A minibinder against an Actinomycetota glycolipid-binding family protein

The starting design is an 83-residue minibinder that rests its first and third helices on the target, a glycolipid-binding family protein from Actinomycetota.

Target sequence: MVLWSGLDVWTAEAARVELNDDGLRATGTQLGAEQVPYRLDYALDATGPGFATRHMRVAAAGEGWRRSIDLLRDDGGGWRCDADAEGDVDLPAPGGDLSALGPDALDCDLGLSSLTNLMPIRRHALHERAGRRDIVVAWISVPDLAVTIDPQTYEHLRTGVVRFSQPDGFSADIEVDADGLVLHYPQIARRVRTAPSDVA

Starting design: GKKRMSWYYFRSQLKNLQSAIDKSDDLDEQEQLVLDKIELSKEGVDSYENPDEEVKEGVEENAISITKVIKKQLKDVRKKKKQ

In silico complex, binder last:
């Protein structure tokens, strides 16, 4: 179990992570109050040595409302987003048109989350080796779950530090552990230190 | 003091506006959408000048960088309209 605490906005995120050289499978919960109070649960399947997204399900709920999306990427690189919403809340509609997202796009990125940076970092070993990658992702806004196409850049600065940037001018130097999991994502979150499970 | 929108929310809304710009074939519409981005970013700049909270790591640098990019985008659209 990995935990993160939000920095600029209050959030708490907990993820159960199954990670190895053959991919990532994760389930998580994000609590927040951005725009409205919410609980968000996600299930990510990025199994395979390239860490390409196969399925990302996200469900968000608050008082009197709930919504969900399923992001699916097939073996040919086609993306589909199914969305559902119930209840009244003043938020943008969930989902979005990903038809312009080409077959080379491999990633989703969950807003205010520190988990989904893992896939491009591990795919290119950017936590360990010099490199710079320009990618395009399915970006998921929270808590509304609107999905847009987002260009991003990941760049190795040094061991354990990867620069993330976007064309809108945003940049953050993300500190990661030896597995590529976020330790400190400026403006977004800091990983909570937990006690070892083998207590003497 | 009045509650301010978070920097995350401004960035989320800027992405929505950029998606609309990317889909537009109309330079007058693109110019108006970029002007909407500028107006939105002014709320972020005001947060720096009158902070309700401790200054957050990297937020000031990002706000300056984002504002510069949007202003350049406006100049580029206006240049295209004059061609």
């Amino acid at each position: 179990m990995v935990l993160w605490s939000g920095l600029d906005v209050w959030t708490a995120e907990a993820a159960r992570v199954e990670l190895n050289d053959d991919g990532l499978r994760a389930t998580g919960t994000q609590l927040g109050a951005e725009q409205v109070p919410y609980r968000l649960d996600y299930a990510l399947d990025a199994t395979g040595p390239g860490f390409a997204t196969r399925h990302m399900r996200v469900a968000a709920a608050g008082e009197g409302w709930r919504r969900s999306i399923d992001l699916l990427r097939d073996d040919g690189g086609g993306w589909r987003c199914d969305a559902d919403a119930e209840g009244d809340v003043d938020l943008p509609a969930p989902g979005g048109d990903l038809s312009a997202l080409g077959p080379d796009a491999l990633d989703c990125d969950l807003g205010l989350s520190s988990l989904t940076n893992l896939m491009p970092i591990r795919r290119h070993a950017l936590h360990e080796r010099a490199g710079r990658r320009d990618i395009v992702v399915a970006w998921i806004s929270v808590p509304d779950l609107a999905v847009t196409i987002d260009p991003q850049t990941y760049e190795h600065l040094r061991t354990g530090v990867v620069r993330f940037s976007q064309p809108d001018g945003f940049s953050a130097d993300i500190e990661v552990d030896a597995d590529g999991l976020v330790l400190h994502y400026p403006q977004i979150a800091r990983r909570v230190r937990t006690a070892p499970s083998d207590v003497a | 003091g009045k509650k301010r929108m978070s920097w995350y929310y401004f960035r989320s809304q800027l992405k929505n506006l950029q998606s609309a710009i990317d889909k537009s074939d109309d330079l007058d519409e693109q110019e108006q959408l970029v002007l909407d981005k500028i107006e939105l970013s002014k709320e972020g700049v005001d947060s720096y000048e009158n902070p309700d909270e401790e200054v957050k790591e990297g937020v000031e640098e990002n706000a300056i960088s984002i504002t510069k990019v949007i202003k350049k985008q406006l100049k580029d659209v206006r240049k295209k309209k004059k061609q």

The binder's first helix lies across target Trp139 and its neighbours, while the third runs along target Asp168 to Ser171 and reaches Gln187. All structures and outcomes here are computed predictions, untested by experiment. Each variant is compared with its parent, the best design up to that point.

1. Q: Binder Lys15 lies against target Trp139 and forms a salt bridge with Asp150. Does changing lysine 15 to histidine weaken the interaction? A: Yes, the predicted interaction is much weaker, and the variant cannot be placed reliably on the target. Histidine is shorter and mostly uncharged, so it probably cannot maintain the salt bridge.

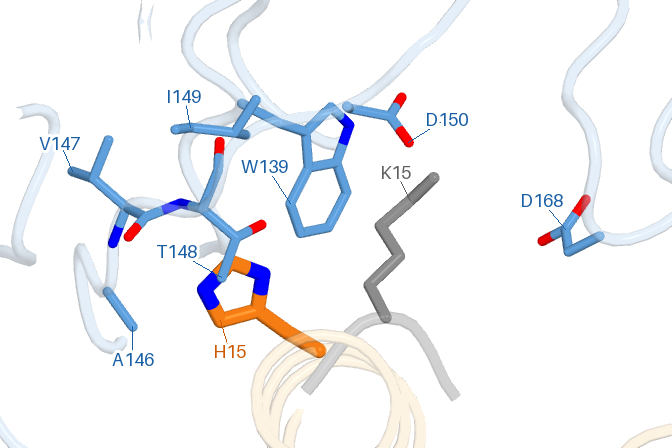
Lysine 15 to histidine, overlaid on the parent's pose near target Trp139 and Asp150, with the old side chain gray, the new one orange and target residues blue. Only one of the repeated predictions is pictured each time, with dashes for its possible hydrogen bonds; some don't hold up in repeat predictions, and the text doesn't count them.

2. Q: Binder Arg11 hydrogen-bonds to target Gln166 and rests on Phe170. How does arginine 11 to threonine compare with the parent? A: It is predicted to do far worse, with no dependable binding position. Threonine likely lacks the reach to serve both target residues.

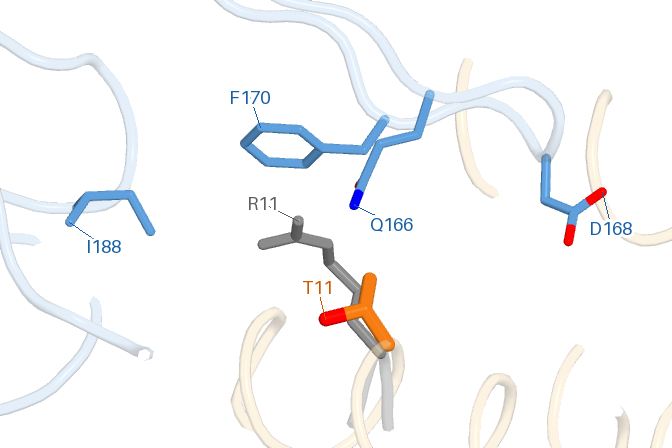
Arginine 11 to threonine, with target Gln166 and Phe170.

3. Q: Binder Val69 touches target Asp168. Does binding rise after valine 69 to threonine? A: No, predicted binding stays about level. The similarly shaped threonine keeps that contact, although binder Ile66 loses touch with target Phe170. This spot seems to tolerate a hydroxyl without profiting from it.

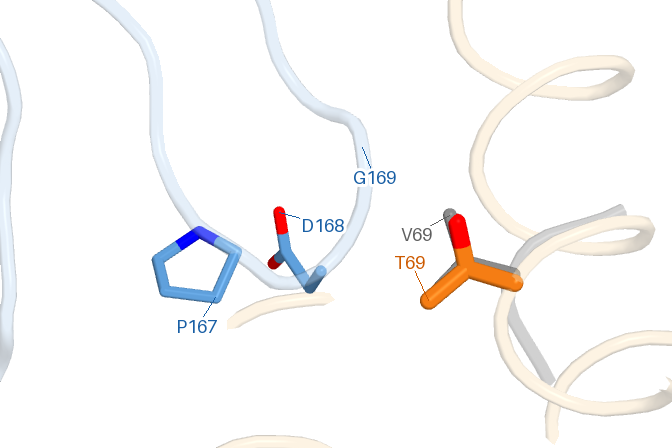
Valine 69 to threonine, with target Asp168 and Gly169.

4. Q: Does lysine 15 to methionine, replacing the binder's contact with target Trp139 and Asp150, weaken the interaction? A: Yes, it is predicted to weaken, and the binder's placement becomes uncertain. The setback is smaller than with histidine. Methionine resembles lysine's flexible stem but has no charge, which suggests that the stem alone is not enough.

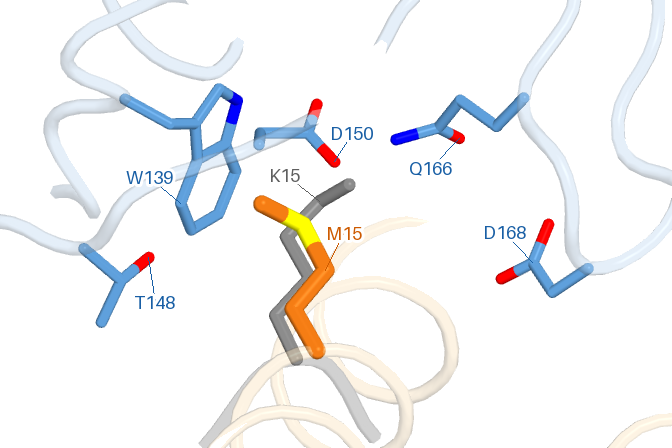
Lysine 15 to methionine, with target Trp139 and Asp150.

5. Q: Binder Gly58, in the third helix, only grazes target Gln187. How does glycine 58 to tyrosine fare against the parent? A: It is predicted to do far better and becomes the new parent. The tyrosine lies against target Pro186 and Gln187. Its ring probably covers surface that glycine leaves bare, and replacing glycine may also steady the helix.

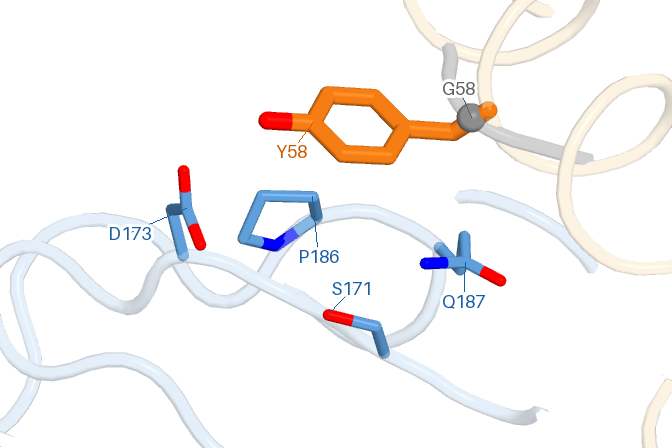
Glycine 58 to tyrosine, with target Pro186 and Gln187.

6. Q: Binder Asn16 makes only slight contact with target Thr148. Does binding rise after asparagine 16 to phenylalanine? A: Yes, predicted binding rises, and the substitution is carried forward. The ring settles on target Ser141, Ala146 and Thr148, whose small side chains plausibly leave room for a broad nonpolar group. A salt bridge also appears between binder Glu54 and target Arg190.

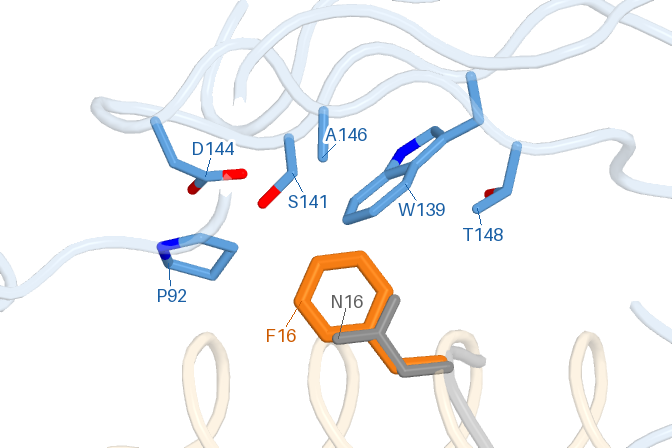
Asparagine 16 to phenylalanine, with target Ser141, Ala146 and Thr148.

7. Q: Binder Lys15 still contacts target Trp139 and pairs with Asp150. Does lysine 15 to glutamate weaken the interaction? A: Yes, the modelled interaction weakens sharply, and no trustworthy arrangement of the complex emerges. Reversing the charge probably turns attraction to target Asp150 into repulsion.

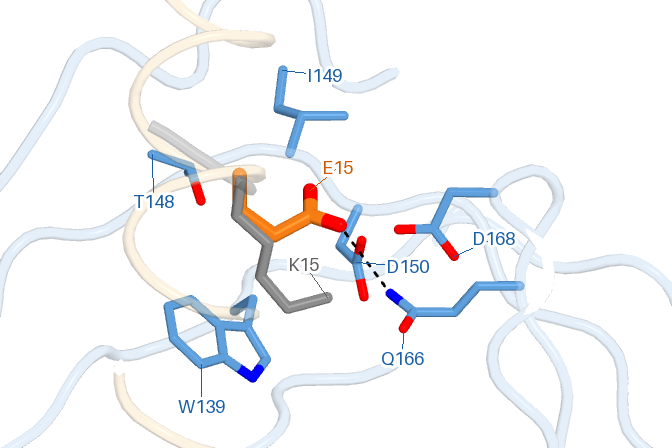
Lysine 15 to glutamate, with target Trp139 and Asp150.

8. Q: Binder Ser6, in the loop before the first helix, hydrogen-bonds to target Glu34. How does serine 6 to glutamate compare with the parent? A: It is predicted to perform far worse. The glutamate finds no lasting partner. Binder Tyr8 loses its contacts with target Glu34 and Ser141, and binder Asn50 its bond to the target Leu7 backbone, though binder Tyr48 now leans on target Asp8. An acid facing target Glu34 is likely repelled where a hydroxyl could donate a hydrogen bond.

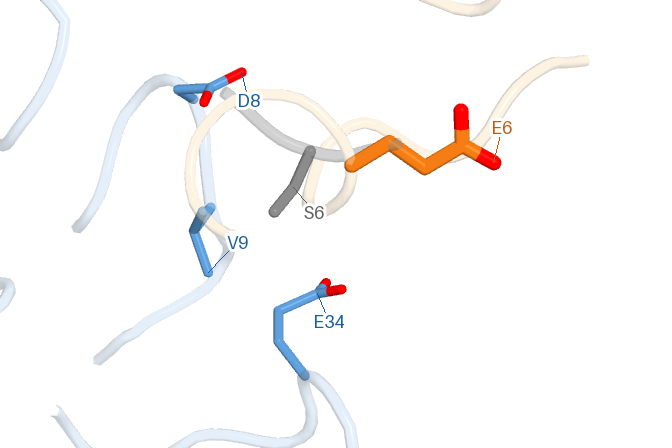
Serine 6 to glutamate, with target Asp8 and Glu34.

9. Q: Does binding rise after arginine 11 to phenylalanine, at the binder position that meets target Gln166 and Phe170? A: No, predicted binding falls steeply, leaving the binder without a well-defined placement. A ring might seem a natural partner for target Phe170, but it cannot hydrogen-bond to Gln166. Taken with threonine, this suggests a need for both length and a polar tip.

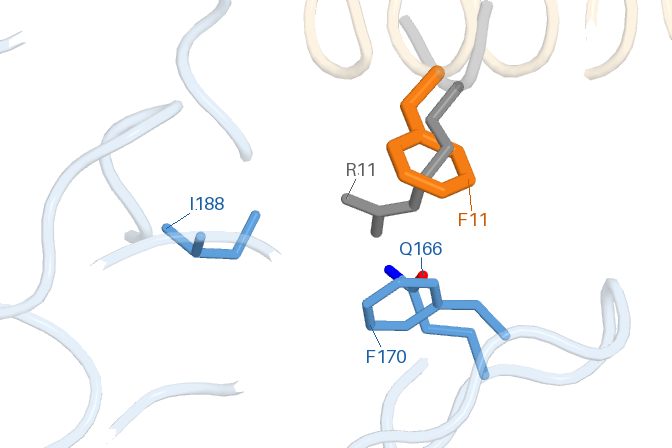
Arginine 11 to phenylalanine, overlaid on the parent's pose beside target Gln166 and Phe170.

10. Q: Binder Tyr8 nestles among target Glu34, Gly111, Leu112, Trp139 and Val142, hydrogen-bonding to Ser141 and the Val142 backbone, while its own backbone bonds to target Asp8. Does tyrosine 8 to aspartate weaken the interaction? A: Yes, it is predicted to weaken greatly. The aspartate touches only target Leu112. Binder Trp7, Phe16 and Tyr48 also lose contacts, while binder Val55 and Val59 gain some. A short, charged side chain probably leaves this largely nonpolar pocket unfilled.

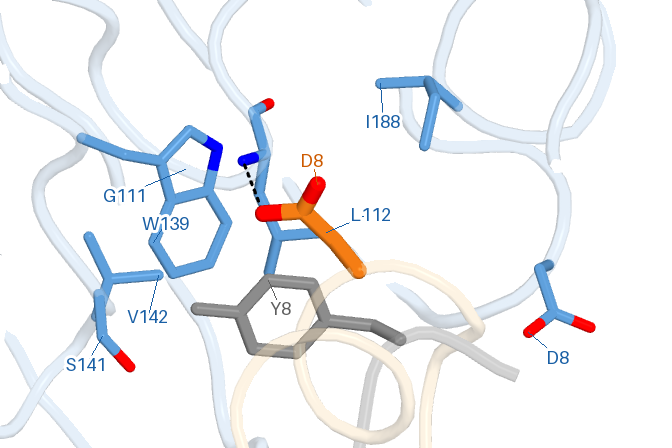
Tyrosine 8 to aspartate, with target Leu112, Trp139, Ser141 and Val142.

11. Q: Binder Ile66 sits against target Gly169 and Phe170. How does isoleucine 66 to tyrosine fare against the parent? A: It is predicted to do worse. The tyrosine keeps both contacts and also touches and hydrogen-bonds to target Asp168. Elsewhere, binder Asn50 shifts from target Leu7 to Asp8, which binder Val55 now touches too, but hydrogen bonds are lost from binder Trp7 to target Gln187 and from binder Tyr8 to target Ser141. The larger ring may nudge the binder away from a better fit.

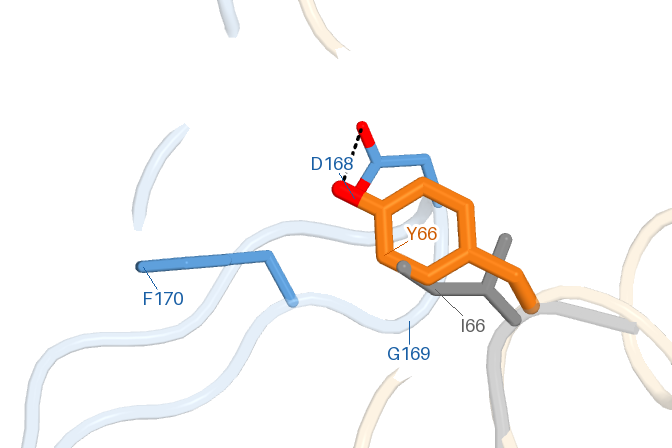
Isoleucine 66 to tyrosine, with target Asp168, Gly169 and Phe170.

12. Q: Does binding rise after tyrosine 8 to arginine, replacing the binder ring held among target Leu112, Trp139 and Val142? A: No, predicted binding drops heavily, and the binder has no convincing position. With both a short acid and a long base faring badly, the pocket appears to prefer an uncharged ring.

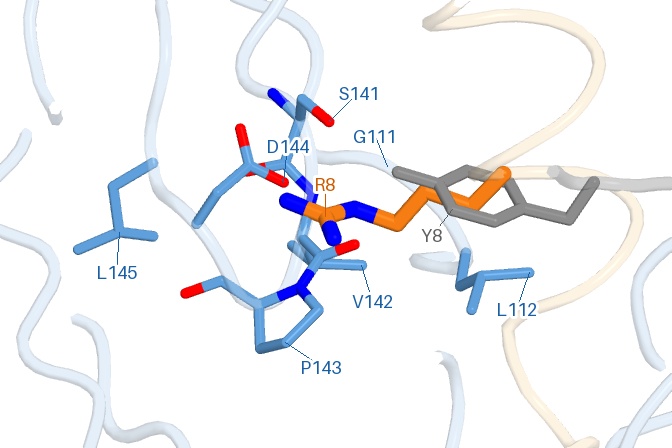
Tyrosine 8 to arginine, overlaid on the parent's pose near target Leu112, Ser141 and Val142.

13. Q: Binder Gly44, in the second helix, has no consistent contact with the target. Does glycine 44 to phenylalanine weaken the interaction? A: No, the predicted interaction tightens, and this variant becomes the parent. The phenylalanine also stays clear of the target, so direct contact does not explain the gain. Binder Asn50 and Val55 pick up target Asp8, and binder Val59 meets target Gln187, while backbone hydrogen bonds from binder Tyr8 to target Asp8 and from binder Asn50 to target Leu7 disappear. The substitution may firm up the binder's own fold.

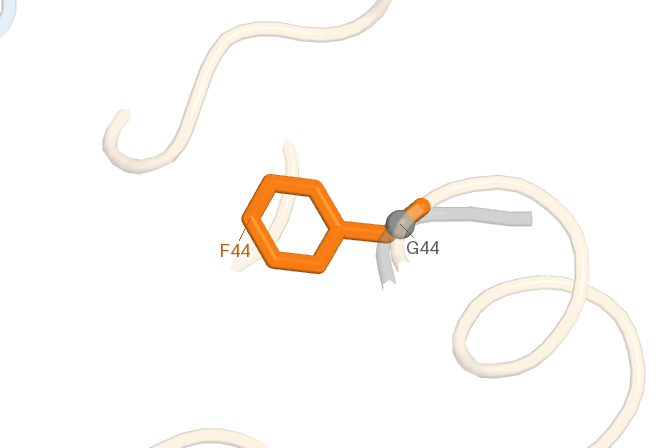
Glycine 44 to phenylalanine, with no target residue near enough to be drawn.

14. Q: In the current parent, binder Glu54 merely brushes target His184 and Arg190. How does glutamate 54 to glutamine compare? A: It is predicted to roughly match the parent, which is retained. The glutamine makes no persistent contact with the target, suggesting that the salt bridge seen earlier contributes little.

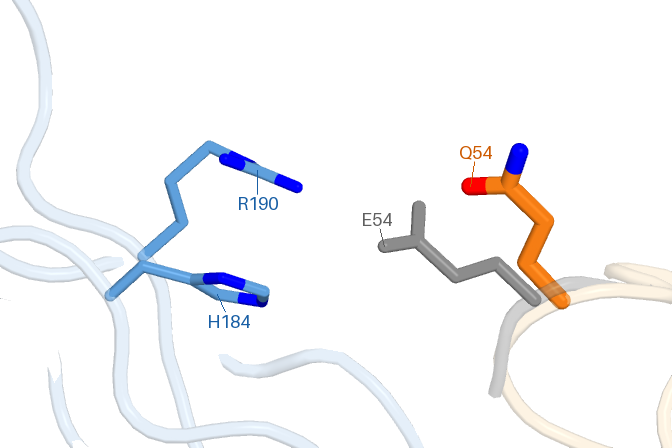
Glutamate 54 to glutamine, with target His184 and Arg190.

15. Q: Does binding rise after lysine 15 to aspartate, at the binder position facing target Trp139 and Asp150? A: No, predicted binding falls a long way. The new carboxylate sits close to the like charge of target Asp150. Binder Ser12 leaves target Trp139, and binder Phe16 slips from target Ser141 and Thr148 onto Pro92, while binder Arg11 pairs with target Asp168. Every replacement tried at position 15 gives up lysine's firm positive charge, the likely common cause of the losses.

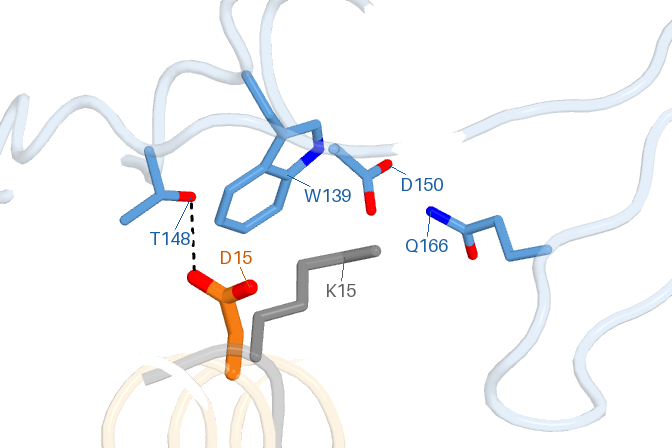
Lysine 15 to aspartate, with target Trp139 and Asp150.

16. Q: Binder Trp7 rests against target Phe170 and Gln187 and hydrogen-bonds to the latter. Does tryptophan 7 to threonine weaken the interaction? A: Yes, it is predicted to be much weaker. The threonine only skims target Asp8, and binder Tyr48, Asn50 and Val55 lose their hold on that residue. The large indole probably fills space and braces nearby contacts in a way threonine cannot.

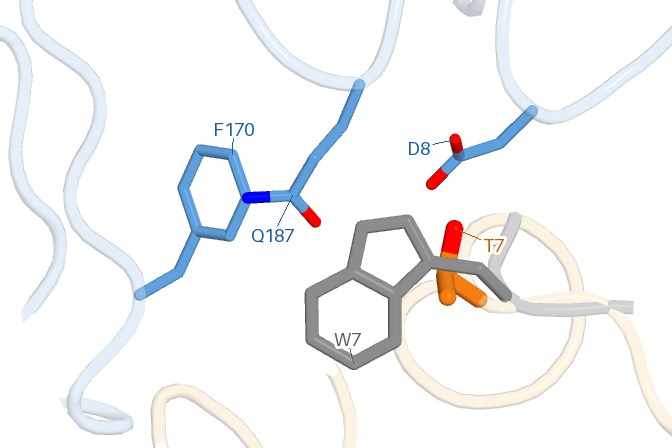
Tryptophan 7 to threonine, with target Asp8, Phe170 and Gln187.

17. Q: Binder Ser12 touches target Trp139. How does serine 12 to alanine fare against the parent? A: It is predicted to do about as well, and the parent stays. Alanine keeps the contact. The starting design's hydrogen bond from this serine to target Ser141 is already absent in the parent, so the hydroxyl seems dispensable.

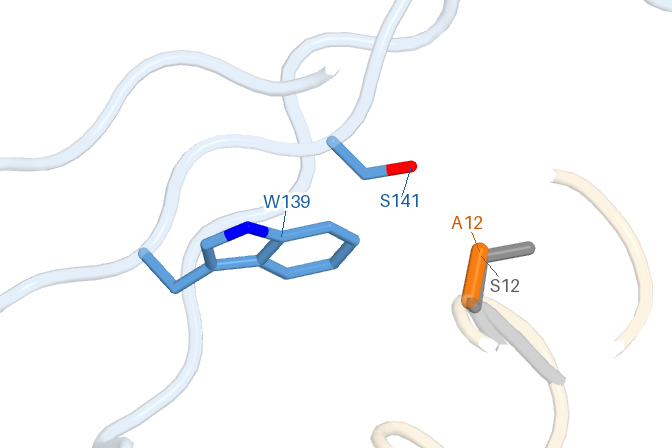
Serine 12 to alanine, with target Trp139 and Ser141.

18. Q: Binder Ser65 touches target Gly169 and hydrogen-bonds to its backbone. Does binding rise after serine 65 to asparagine? A: No, predicted binding is essentially flat, and the substitution is not kept. Asparagine preserves the contact without the hydrogen bond, which implies that the bond matters little.

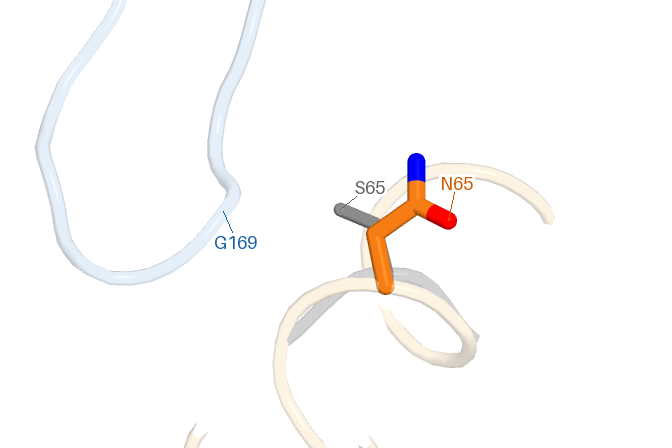
Serine 65 to asparagine, with target Gly169.

The best design overall is variant 13, which combines glycine 58 to tyrosine, asparagine 16 to phenylalanine and glycine 44 to phenylalanine. It is predicted to bind far better than the starting design, with a confidently modelled interface.

Final design: GKKRMSWYYFRSQLKFLQSAIDKSDDLDEQEQLVLDKIELSKEFVDSYENPDEEVKEYVEENAISITKVIKKQLKDVRKKKKQ

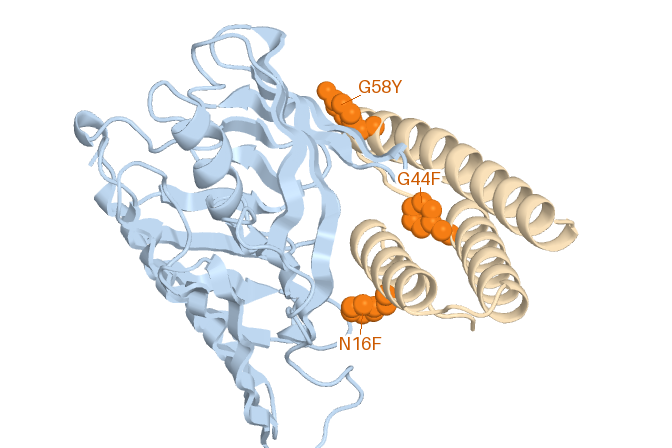
The whole final complex, with the target pale blue, the binder pale orange and the side chains that differ from the start as orange spheres.

The predictions favor a binder anchored by its first helix: tryptophan at 7 against target Phe170 and Gln187, tyrosine at 8 in the pocket by target Leu112, Trp139 and Val142, arginine at 11 reaching target Gln166, and lysine at 15 pairing with target Asp150. Just before that helix, a small hydrogen-bond donor at 6 suits target Glu34.

They also favor aromatic rings at binder position 16, over target Ser141, Ala146 and Thr148, and at 58, over target Pro186 and Gln187, along with phenylalanine at 44, away from the interface. Binder positions 12, 54, 65 and 69 tolerate the conservative substitutions tried. The predictions argue against acids facing target Glu34 or Asp150, losing the positive charge at binder position 15, charged residues at 8, shorter side chains at 7 or 11, and tyrosine in place of the more compact isoleucine at 66.